# Fitting a nanobody to a tetratricopeptide repeat protein

How do you grip a surface with so few handles? This site on a Streptomyces tetratricopeptide repeat protein spans helices and a loop, and is rich in small residues such as alanine and threonine. A binder must find shapes that fit them, and partners for any polar groups it buries.

Target: MIHAKLGDLTAAEEHLHLALDIHGLDRKRTRAIVLADLGHVQLKRGNSETALATWREFLDCADGVQSVRINDGLTNIAARVTSMPDSRAAAELGERIAARA

Starting nanobody: QVQLVESGGGLVQAGGSLRLSCAASGSTSGIDARGWYRQAPGKQRDFLAVIFSNGLIVYADSVKGRFTISRDNAKNTAYLQMNSLKVEDTAVYYCAANNFRGGGRRYWGQGTQVTVSS

Predicted structure:
């Protein structure tokens, strides 16, 4: 997880977007790990709706993938989703997390 | 509607243990997650732990290794076992339940005071 001061958060987001461009969809595990971190940075920057959309993409990429790093990303997202103010987007993520086998 | 009632709080010496309980009643079939939070005076409510209906468990880093969340589905009750308690664990502890499928409702208990003395 990337922790940073305000200027560091801007740089962190730029780096994560670059990583998504480089890795594409052919590496589902790597893409999912980047998406988890990107969502946390977006949330820390105050862009909660953007973060929720990013984490929806994380769940799409993580579907059917077995990895310790994916599970770590999922647990961090799950904690945030259960703690966020009520919204339909957060509820939809929570529902998908609860339904995961 | 879901009602949550915490119990098990109290005064305990540092290094000691407590087990908190959170009994749920009402329309509990839709609860997707059960969680524990705490709030010290003058601070925001902090996340501690959550257990999802599929068995996923998540802890805050600050309590990992000392606190254990569990549940008894037959009793509609969630538990928080708190070991190695420190003075800084003093707070009002709240349980919560999330019904994500039912419009995203989150329900809160009334809170139970935990006071850790040195």
């Amino acid at each position: 997880m990337i922790h940073a001061k305000l200027g560091d958060l801007t740089a962190a987001e730029e780096h994560l977007h670059l990583a998504l461009d480089i890795h594409g969809l052919d590496r589902k595990r790597t893409r999912a790990i980047v998406l988890a971190d990107l969502g946390h940075v977006q949330l820390k920057r105050g862009n909660s709706e953007t973060a929720l959309a990013t984490w929806r993409e994380f769940l799409d990429c993580a579907d059917g993938v077995q990895s310790v790093r994916i599970n770590d990303g999922l647990t961090n997202i799950a904690a945030r989703v259960t703690s966020m103010p009520d919204s339909r987007a957060a509820a939809e993520l929570g529902e998908r997390i609860a339904a995961r086998a | 509607q879901v009602q949550l009632v915490e119990s098990g709080g109290g005064l305990v010496q540092a290094g000691g243990s407590l087990r908190l309980s959170c009994a749920a009643s009402g329309s509990t079939s839709g609860i997707d997650a059960r969680g524990w939070y705490r709030q010290a005076p003058g601070k925001q409510r902090d996340f501690l732990a959550v257990i999802f209906s599929n068995g996923l468990i998540v802890y805050a880093d600050s309590v990992k290794g000392r606190f254990t969340i569990s549940r008894d589905n037959a009793k509609n009750t969630a538990y928080l076992q708190m070991n190695s308690l420190k003075v800084e664990d003093t707070a009002v502890y709240y349980c919560a339940a999330n019904n994500f499928r039912g419009g995203g409702r989150r329900y809160w208990g009334q809170g139970t005071q935990v006071t850790v003395s040195s």

Numbering runs sequentially along each chain, without an antibody scheme. Every structure here, and every verdict on binding, is computed rather than measured.

## Round 1: Val58 to glutamine, Arg101 to asparagine

With glutamine in place of Val58 and asparagine in place of Arg101, the nanobody is predicted to bind far less avidly than the starting design. Its Val58, in CDR2, rests on target Thr75, and its Arg101, in CDR3, on Glu95. The variant has no reliable pose, and neither replacement can be singled out.

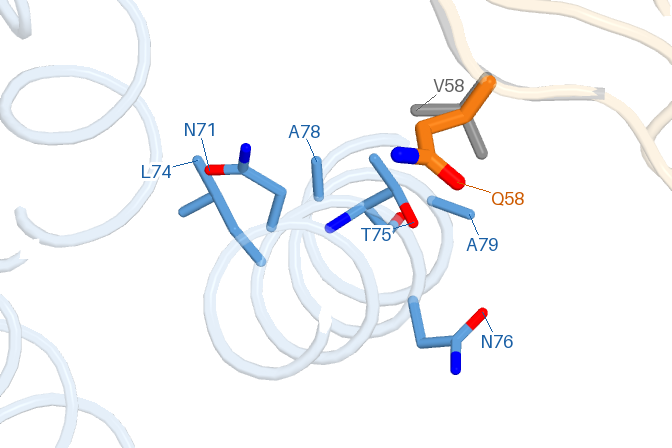
Glutamine (orange) replacing Val58 (gray), overlaid on the earlier pose near target Thr75 and Ala79 (blue). Only one of the repeated predictions is pictured each time, with dashes for its possible hydrogen bonds; some don't hold up in repeat predictions, and the text doesn't count them.

## Round 2: Leu56 to isoleucine

In a word, the prediction for isoleucine in place of Leu56 is worse. This CDR2 leucine sits against target Leu74, whereas isoleucine only grazes Leu74 and Ile97. Branching nearer the backbone probably spoils the fit.

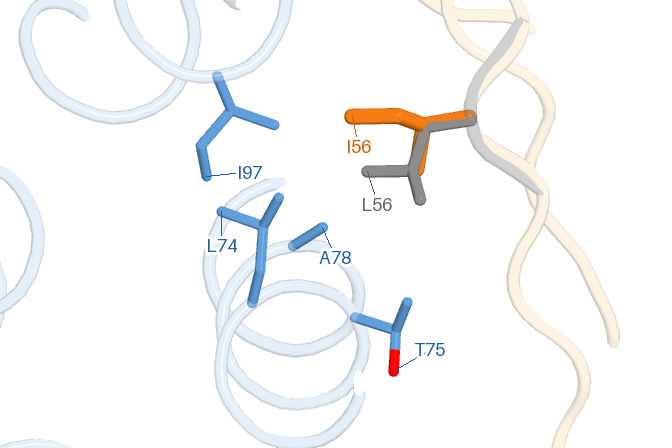
Isoleucine replacing Leu56, near target Leu74 and Ile97.

## Round 3: Phe52 to methionine

Methionine in place of Phe52 is predicted to perform worse than the starting design. The CDR2 ring covers target Ala78, Thr82, Ile97 and Ala98; methionine keeps only Ile97 and Ala98. Binder Asn98 picks up Thr82, but a flexible chain seems a poor substitute for a broad ring.

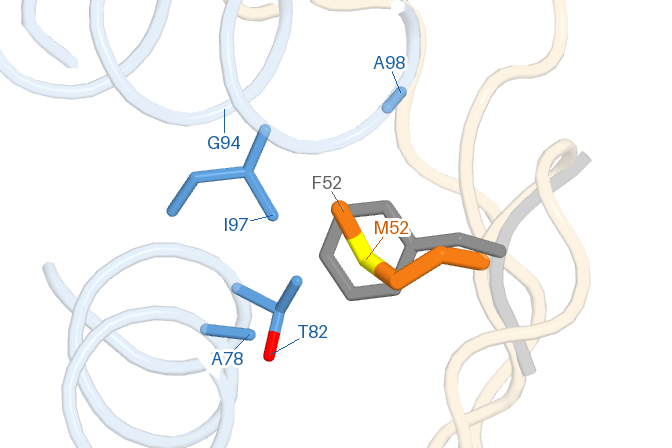
Methionine replacing Phe52, with target Ala78, Thr82, Ile97 and Ala98.

## Round 4: Leu56 to asparagine

If we introduce asparagine in place of Leu56, we expect much looser binding. No dependable pose emerges, plausibly because a short polar amide cannot reproduce leucine's hydrophobic contact with target Leu74.

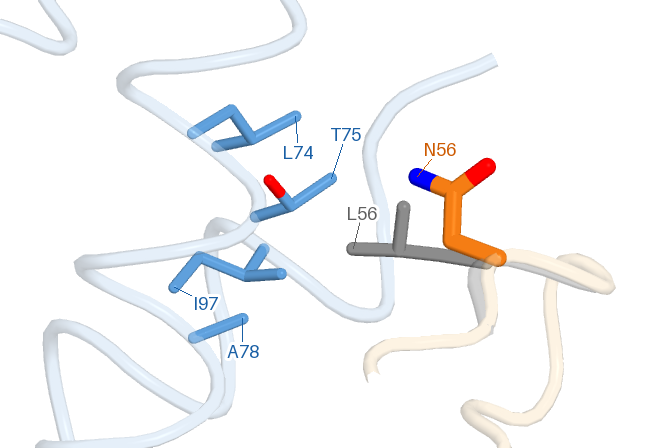
Asparagine replacing Leu56, overlaid on the earlier pose near target Leu74.

## Round 5: Gly104 to tyrosine

Versus the starting design, the variant with tyrosine in place of Gly104 is predicted to be the weaker binder. In CDR3, glycine skims target Asp86 and Ala91, while tyrosine presses against both. The added contact leaves the decline unexplained.

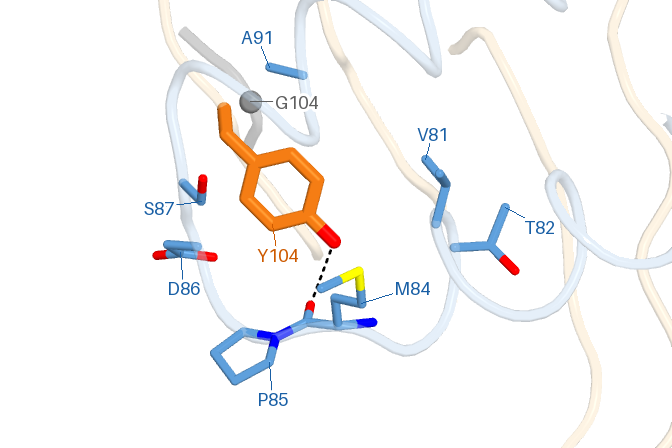
Tyrosine replacing Gly104, near target Asp86 and Ala91.

## Round 6: Leu56 to lysine

The variant with lysine in place of Leu56 is expected to bind far less avidly. The model cannot settle on a pose; a charge presumably sits badly beside target Leu74.

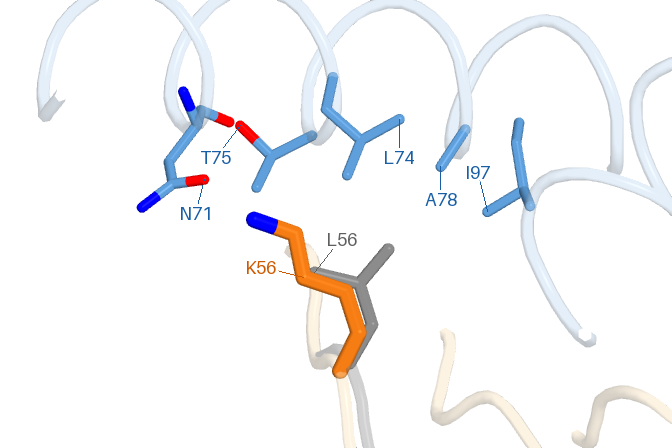
Lysine replacing Leu56, overlaid on the earlier pose near target Leu74.

## Round 7: Gly103 to alanine

The one-word forecast for alanine in place of Gly103 is better. Neither residue touches the target steadily, so contacts offer no explanation, though alanine may restrict CDR3's flexibility. This becomes the best design so far.

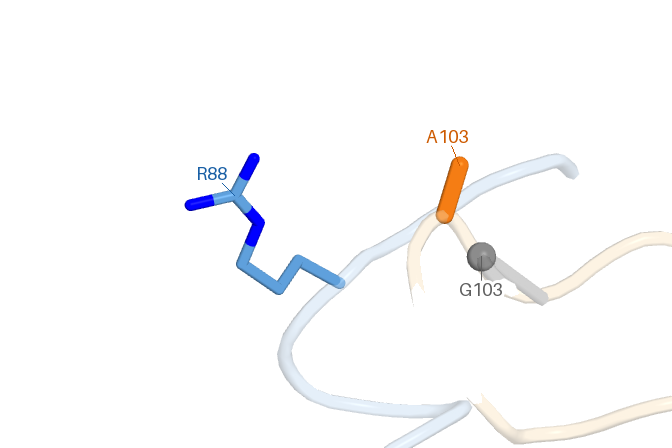
Alanine replacing Gly103, with target Arg88.

## Round 8: Phe100 and Arg106 to leucine

With leucine in place of both Phe100 and Arg106, the nanobody is predicted to perform far worse than the best design so far. In CDR3, Phe100 lies across target Ala91, Gly94 and Glu95, while Arg106 hydrogen-bonds to the backbone of Thr82 and Ser83. Leucine offers neither a ring nor side-chain hydrogen bonds, and either loss could explain why no convincing pose remains.

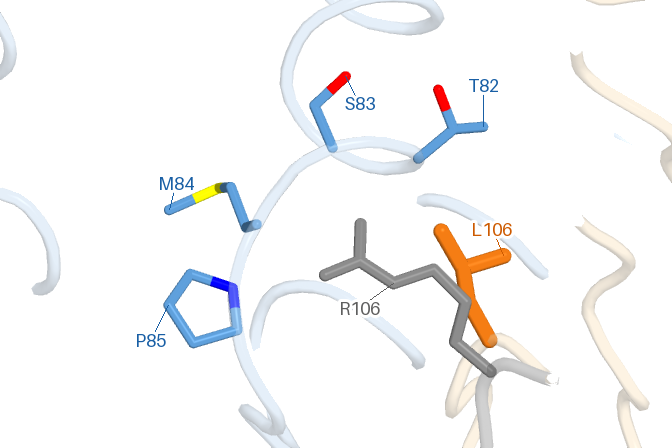
Leucine replacing Arg106, overlaid on the earlier pose near target Thr82 and Ser83.

## Round 9: Ser53 to valine

If we introduce valine in place of Ser53, we expect binding to hold steady. Both residues merely brush target Ala98, suggesting that this CDR2 position is peripheral. Serine stays.

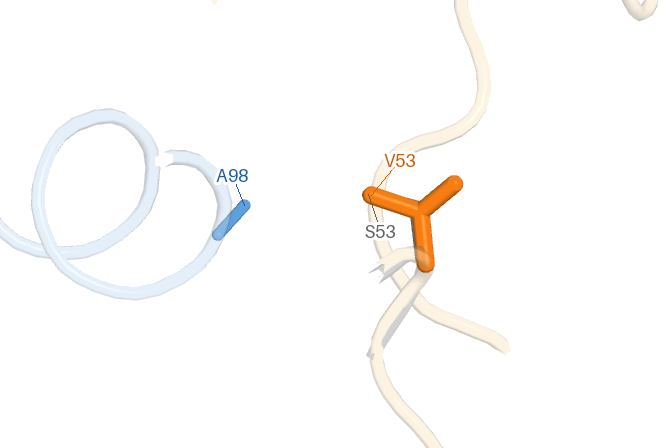
Valine replacing Ser53, near target Ala98.

## Round 10: Phe52 to tyrosine

Tyrosine in place of Phe52 gives a stronger predicted binder than the best design so far. The ring still covers target Ala78, Thr82, Ile97 and Ala98, and now hydrogen-bonds to Ala78's backbone. A hydroxyl that finds a partner without sacrificing the ring's coverage probably explains the gain.

Nearby, the binder's framework Tyr37 gains a hydrogen bond to Thr82, while its Val50 releases Thr82 and its Arg106 releases Ser83. Tyr52 is carried forward alongside Ala103.

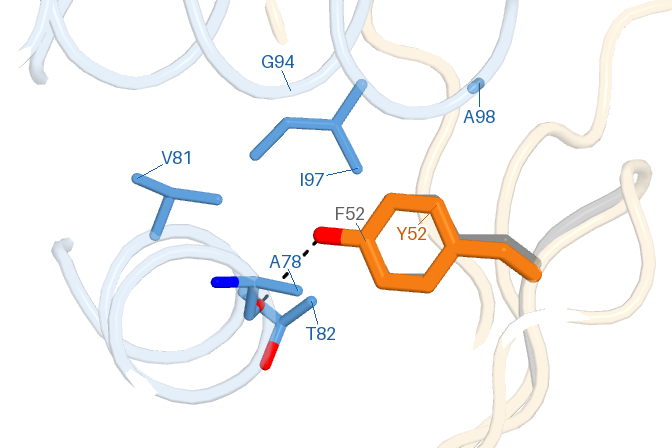
Tyrosine replacing Phe52, with target Ala78, Thr82, Ile97 and Ala98.

## Round 11: Asp32 to threonine, Gly102 to leucine

The variant with threonine in place of Asp32 and leucine in place of Gly102 is predicted to bind far less avidly. In CDR1, threonine keeps aspartate's contact with target Ala98. In CDR3, leucine loses the hydrogen bond from glycine's backbone to target Arg88. The loop may need glycine's freedom, but the pairing leaves the cause open.

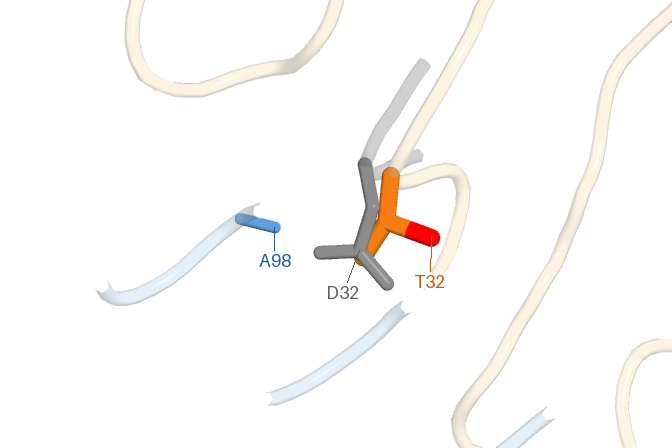
Threonine replacing Asp32, beside target Ala98.

## Round 12: Ala103 to glycine, Gly104 to isoleucine

Summed up in a word, glycine in place of Ala103 with isoleucine in place of Gly104 is predicted to be better. Position 103 trades a glancing contact with target Arg88 for others with Asp86 and Ala91. Where Gly104 only grazes Ala91, isoleucine nestles against Asp86, Ala90 and Ala91, and its backbone hydrogen-bonds to Asp86. Binder Phe100 and Arg106 also reach target Val81.

A branched hydrocarbon may suit these alanines better than the earlier tyrosine, although the gain belongs to the pair. Both replacements join Tyr52 in the best design so far.

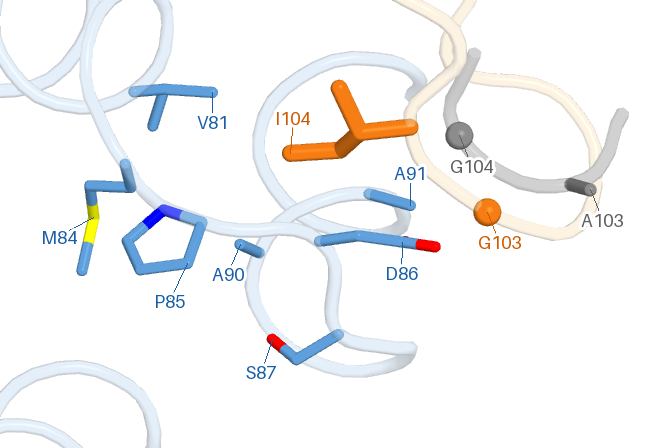
Isoleucine replacing Gly104 and glycine replacing Ala103, near target Asp86, Ala90 and Ala91.

## Round 13: Arg106 to asparagine

Asparagine in place of Arg106 is predicted to perform far worse. Arginine hydrogen-bonds to the backbone of target Val81, Thr82 and Met84, where a helix gives way to the loop. Asparagine makes only fleeting contacts, and binder Ile104 loses its hydrogen bond too. Helix ends expose carbonyl oxygens, which likely reward arginine's reach and positive charge.

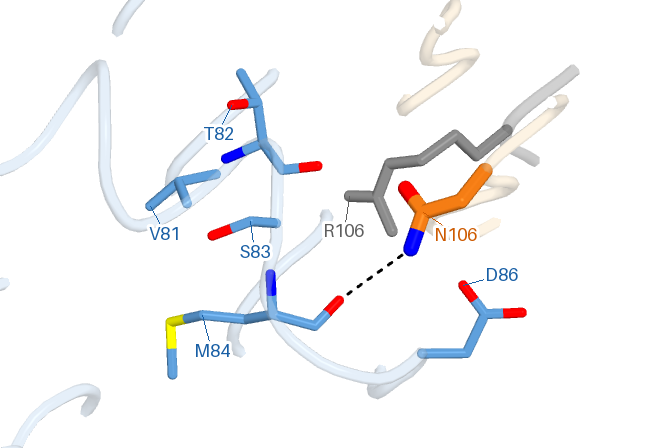
Asparagine replacing Arg106, near target Val81, Thr82 and Met84.

## Round 14: Phe100 to tyrosine, Ile104 to asparagine

If we introduce tyrosine in place of Phe100 and asparagine in place of Ile104, we expect much looser binding. The originals cover target Val81, Asp86, Ala90, Ala91, Gly94 and Glu95; the variant finds no trustworthy pose. Both replacements bring polar groups to a largely nonpolar patch, and either could be responsible.

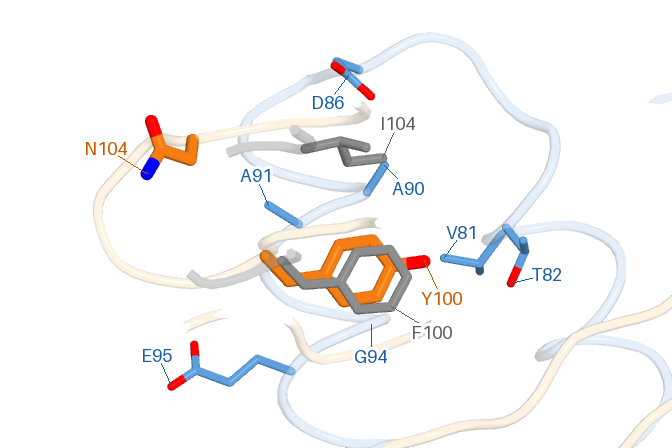
Tyrosine replacing Phe100 and asparagine replacing Ile104, overlaid on the earlier pose near target Val81, Ala90 and Ala91.

## Round 15: Arg101 to serine, Ile104 to histidine

Serine in place of Arg101 with histidine in place of Ile104 gives a much weaker predicted binder. Serine hydrogen-bonds to target Glu95, which arginine now scarcely reaches. Histidine keeps Asp86 and Ala91 but loses Ala90 and the backbone hydrogen bond, while binder Arg106 lets go of Val81. These losses may outweigh the new bond, though neither replacement is tested alone.

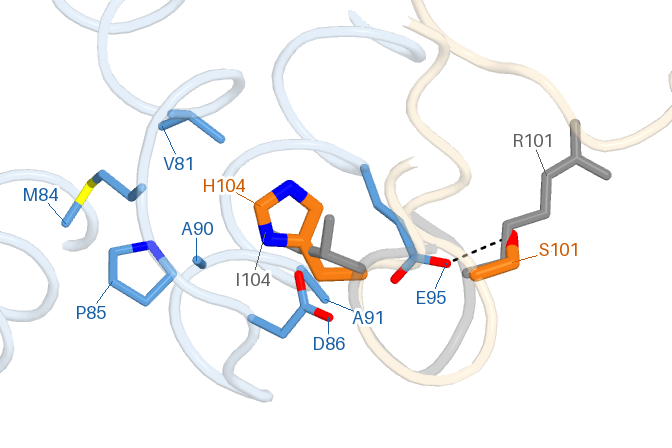
Histidine replacing Ile104 and serine replacing Arg101, near target Asp86, Ala91 and Glu95.

## Round 16: Val50 to phenylalanine, Asn54 to alanine

With phenylalanine in place of Val50 and alanine in place of Asn54, both in CDR2, the nanobody is predicted to bind less avidly. Phenylalanine keeps valine's contact with target Thr82. Asparagine hydrogen-bonds to the backbone of target Ile97, Ala98 and Arg100, whereas alanine offers a backbone-to-backbone bond with Ala98 and contact with Ala99. Either the missing amide or crowding around Thr82 could be costly.

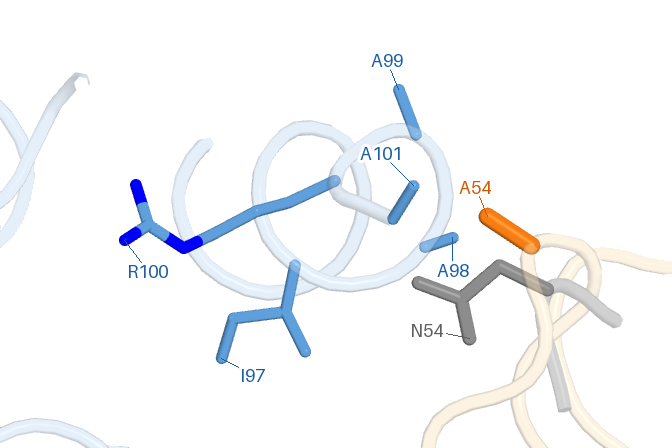
Alanine replacing Asn54, near target Ile97, Ala98 and Arg100.

## Round 17: Val50 to lysine

The prediction for lysine in place of Val50 is, briefly, much worse. Valine rests on target Thr82, but lysine yields no credible pose. A long, charged chain probably has no room here.

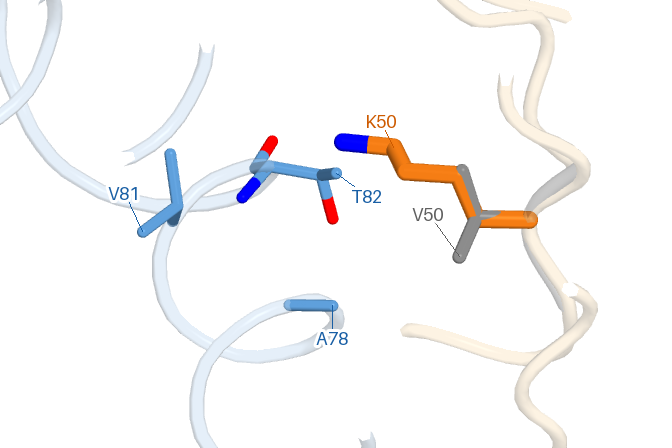
Lysine replacing Val50, overlaid on the earlier pose near target Thr82.

## What this target asks of a binder

The best design overall comes from round 12 and is predicted to bind far better than the start. It differs by just Tyr52 and Ile104, since position 103 is back to glycine.

Final nanobody: QVQLVESGGGLVQAGGSLRLSCAASGSTSGIDARGWYRQAPGKQRDFLAVIYSNGLIVYADSVKGRFTISRDNAKNTAYLQMNSLKVEDTAVYYCAANNFRGGIRRYWGQGTQVTVSS

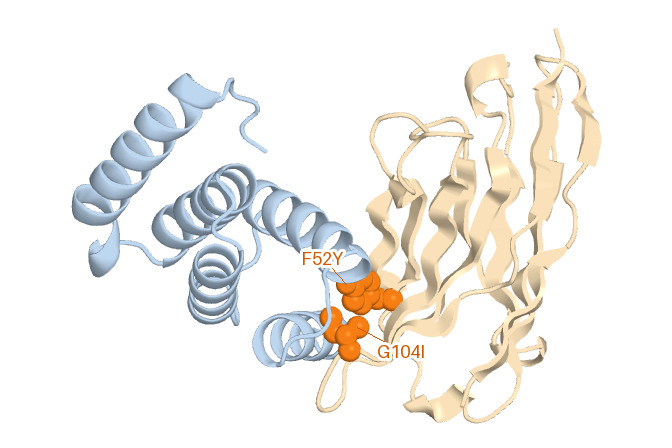
The final complex, with the target pale blue, the binder pale orange and the replaced side chains as orange spheres.

The predictions favor nonpolar shapes fitted to the target's helices. Binder position 52 wants a ring, preferably tyrosine, across Ala78, Thr82, Ile97 and Ala98. Position 56 prefers leucine against Leu74, and valine suits position 50 against Thr82. The favored design also places Phe100 over Val81, Ala91, Gly94 and Glu95, and Ile104 against Asp86, Ala90 and Ala91, though support for those choices comes from paired replacements.

Among polar groups, the predictions favor those that reach the target's backbone. Arg106 has the clearest case, with Tyr52, Asn54 and framework Tyr37 making similar bonds. Avoid shortening Arg106, removing the ring at 52, or putting charge at 50 or 56. More contact alone is no guarantee, as tyrosine at 104 shows.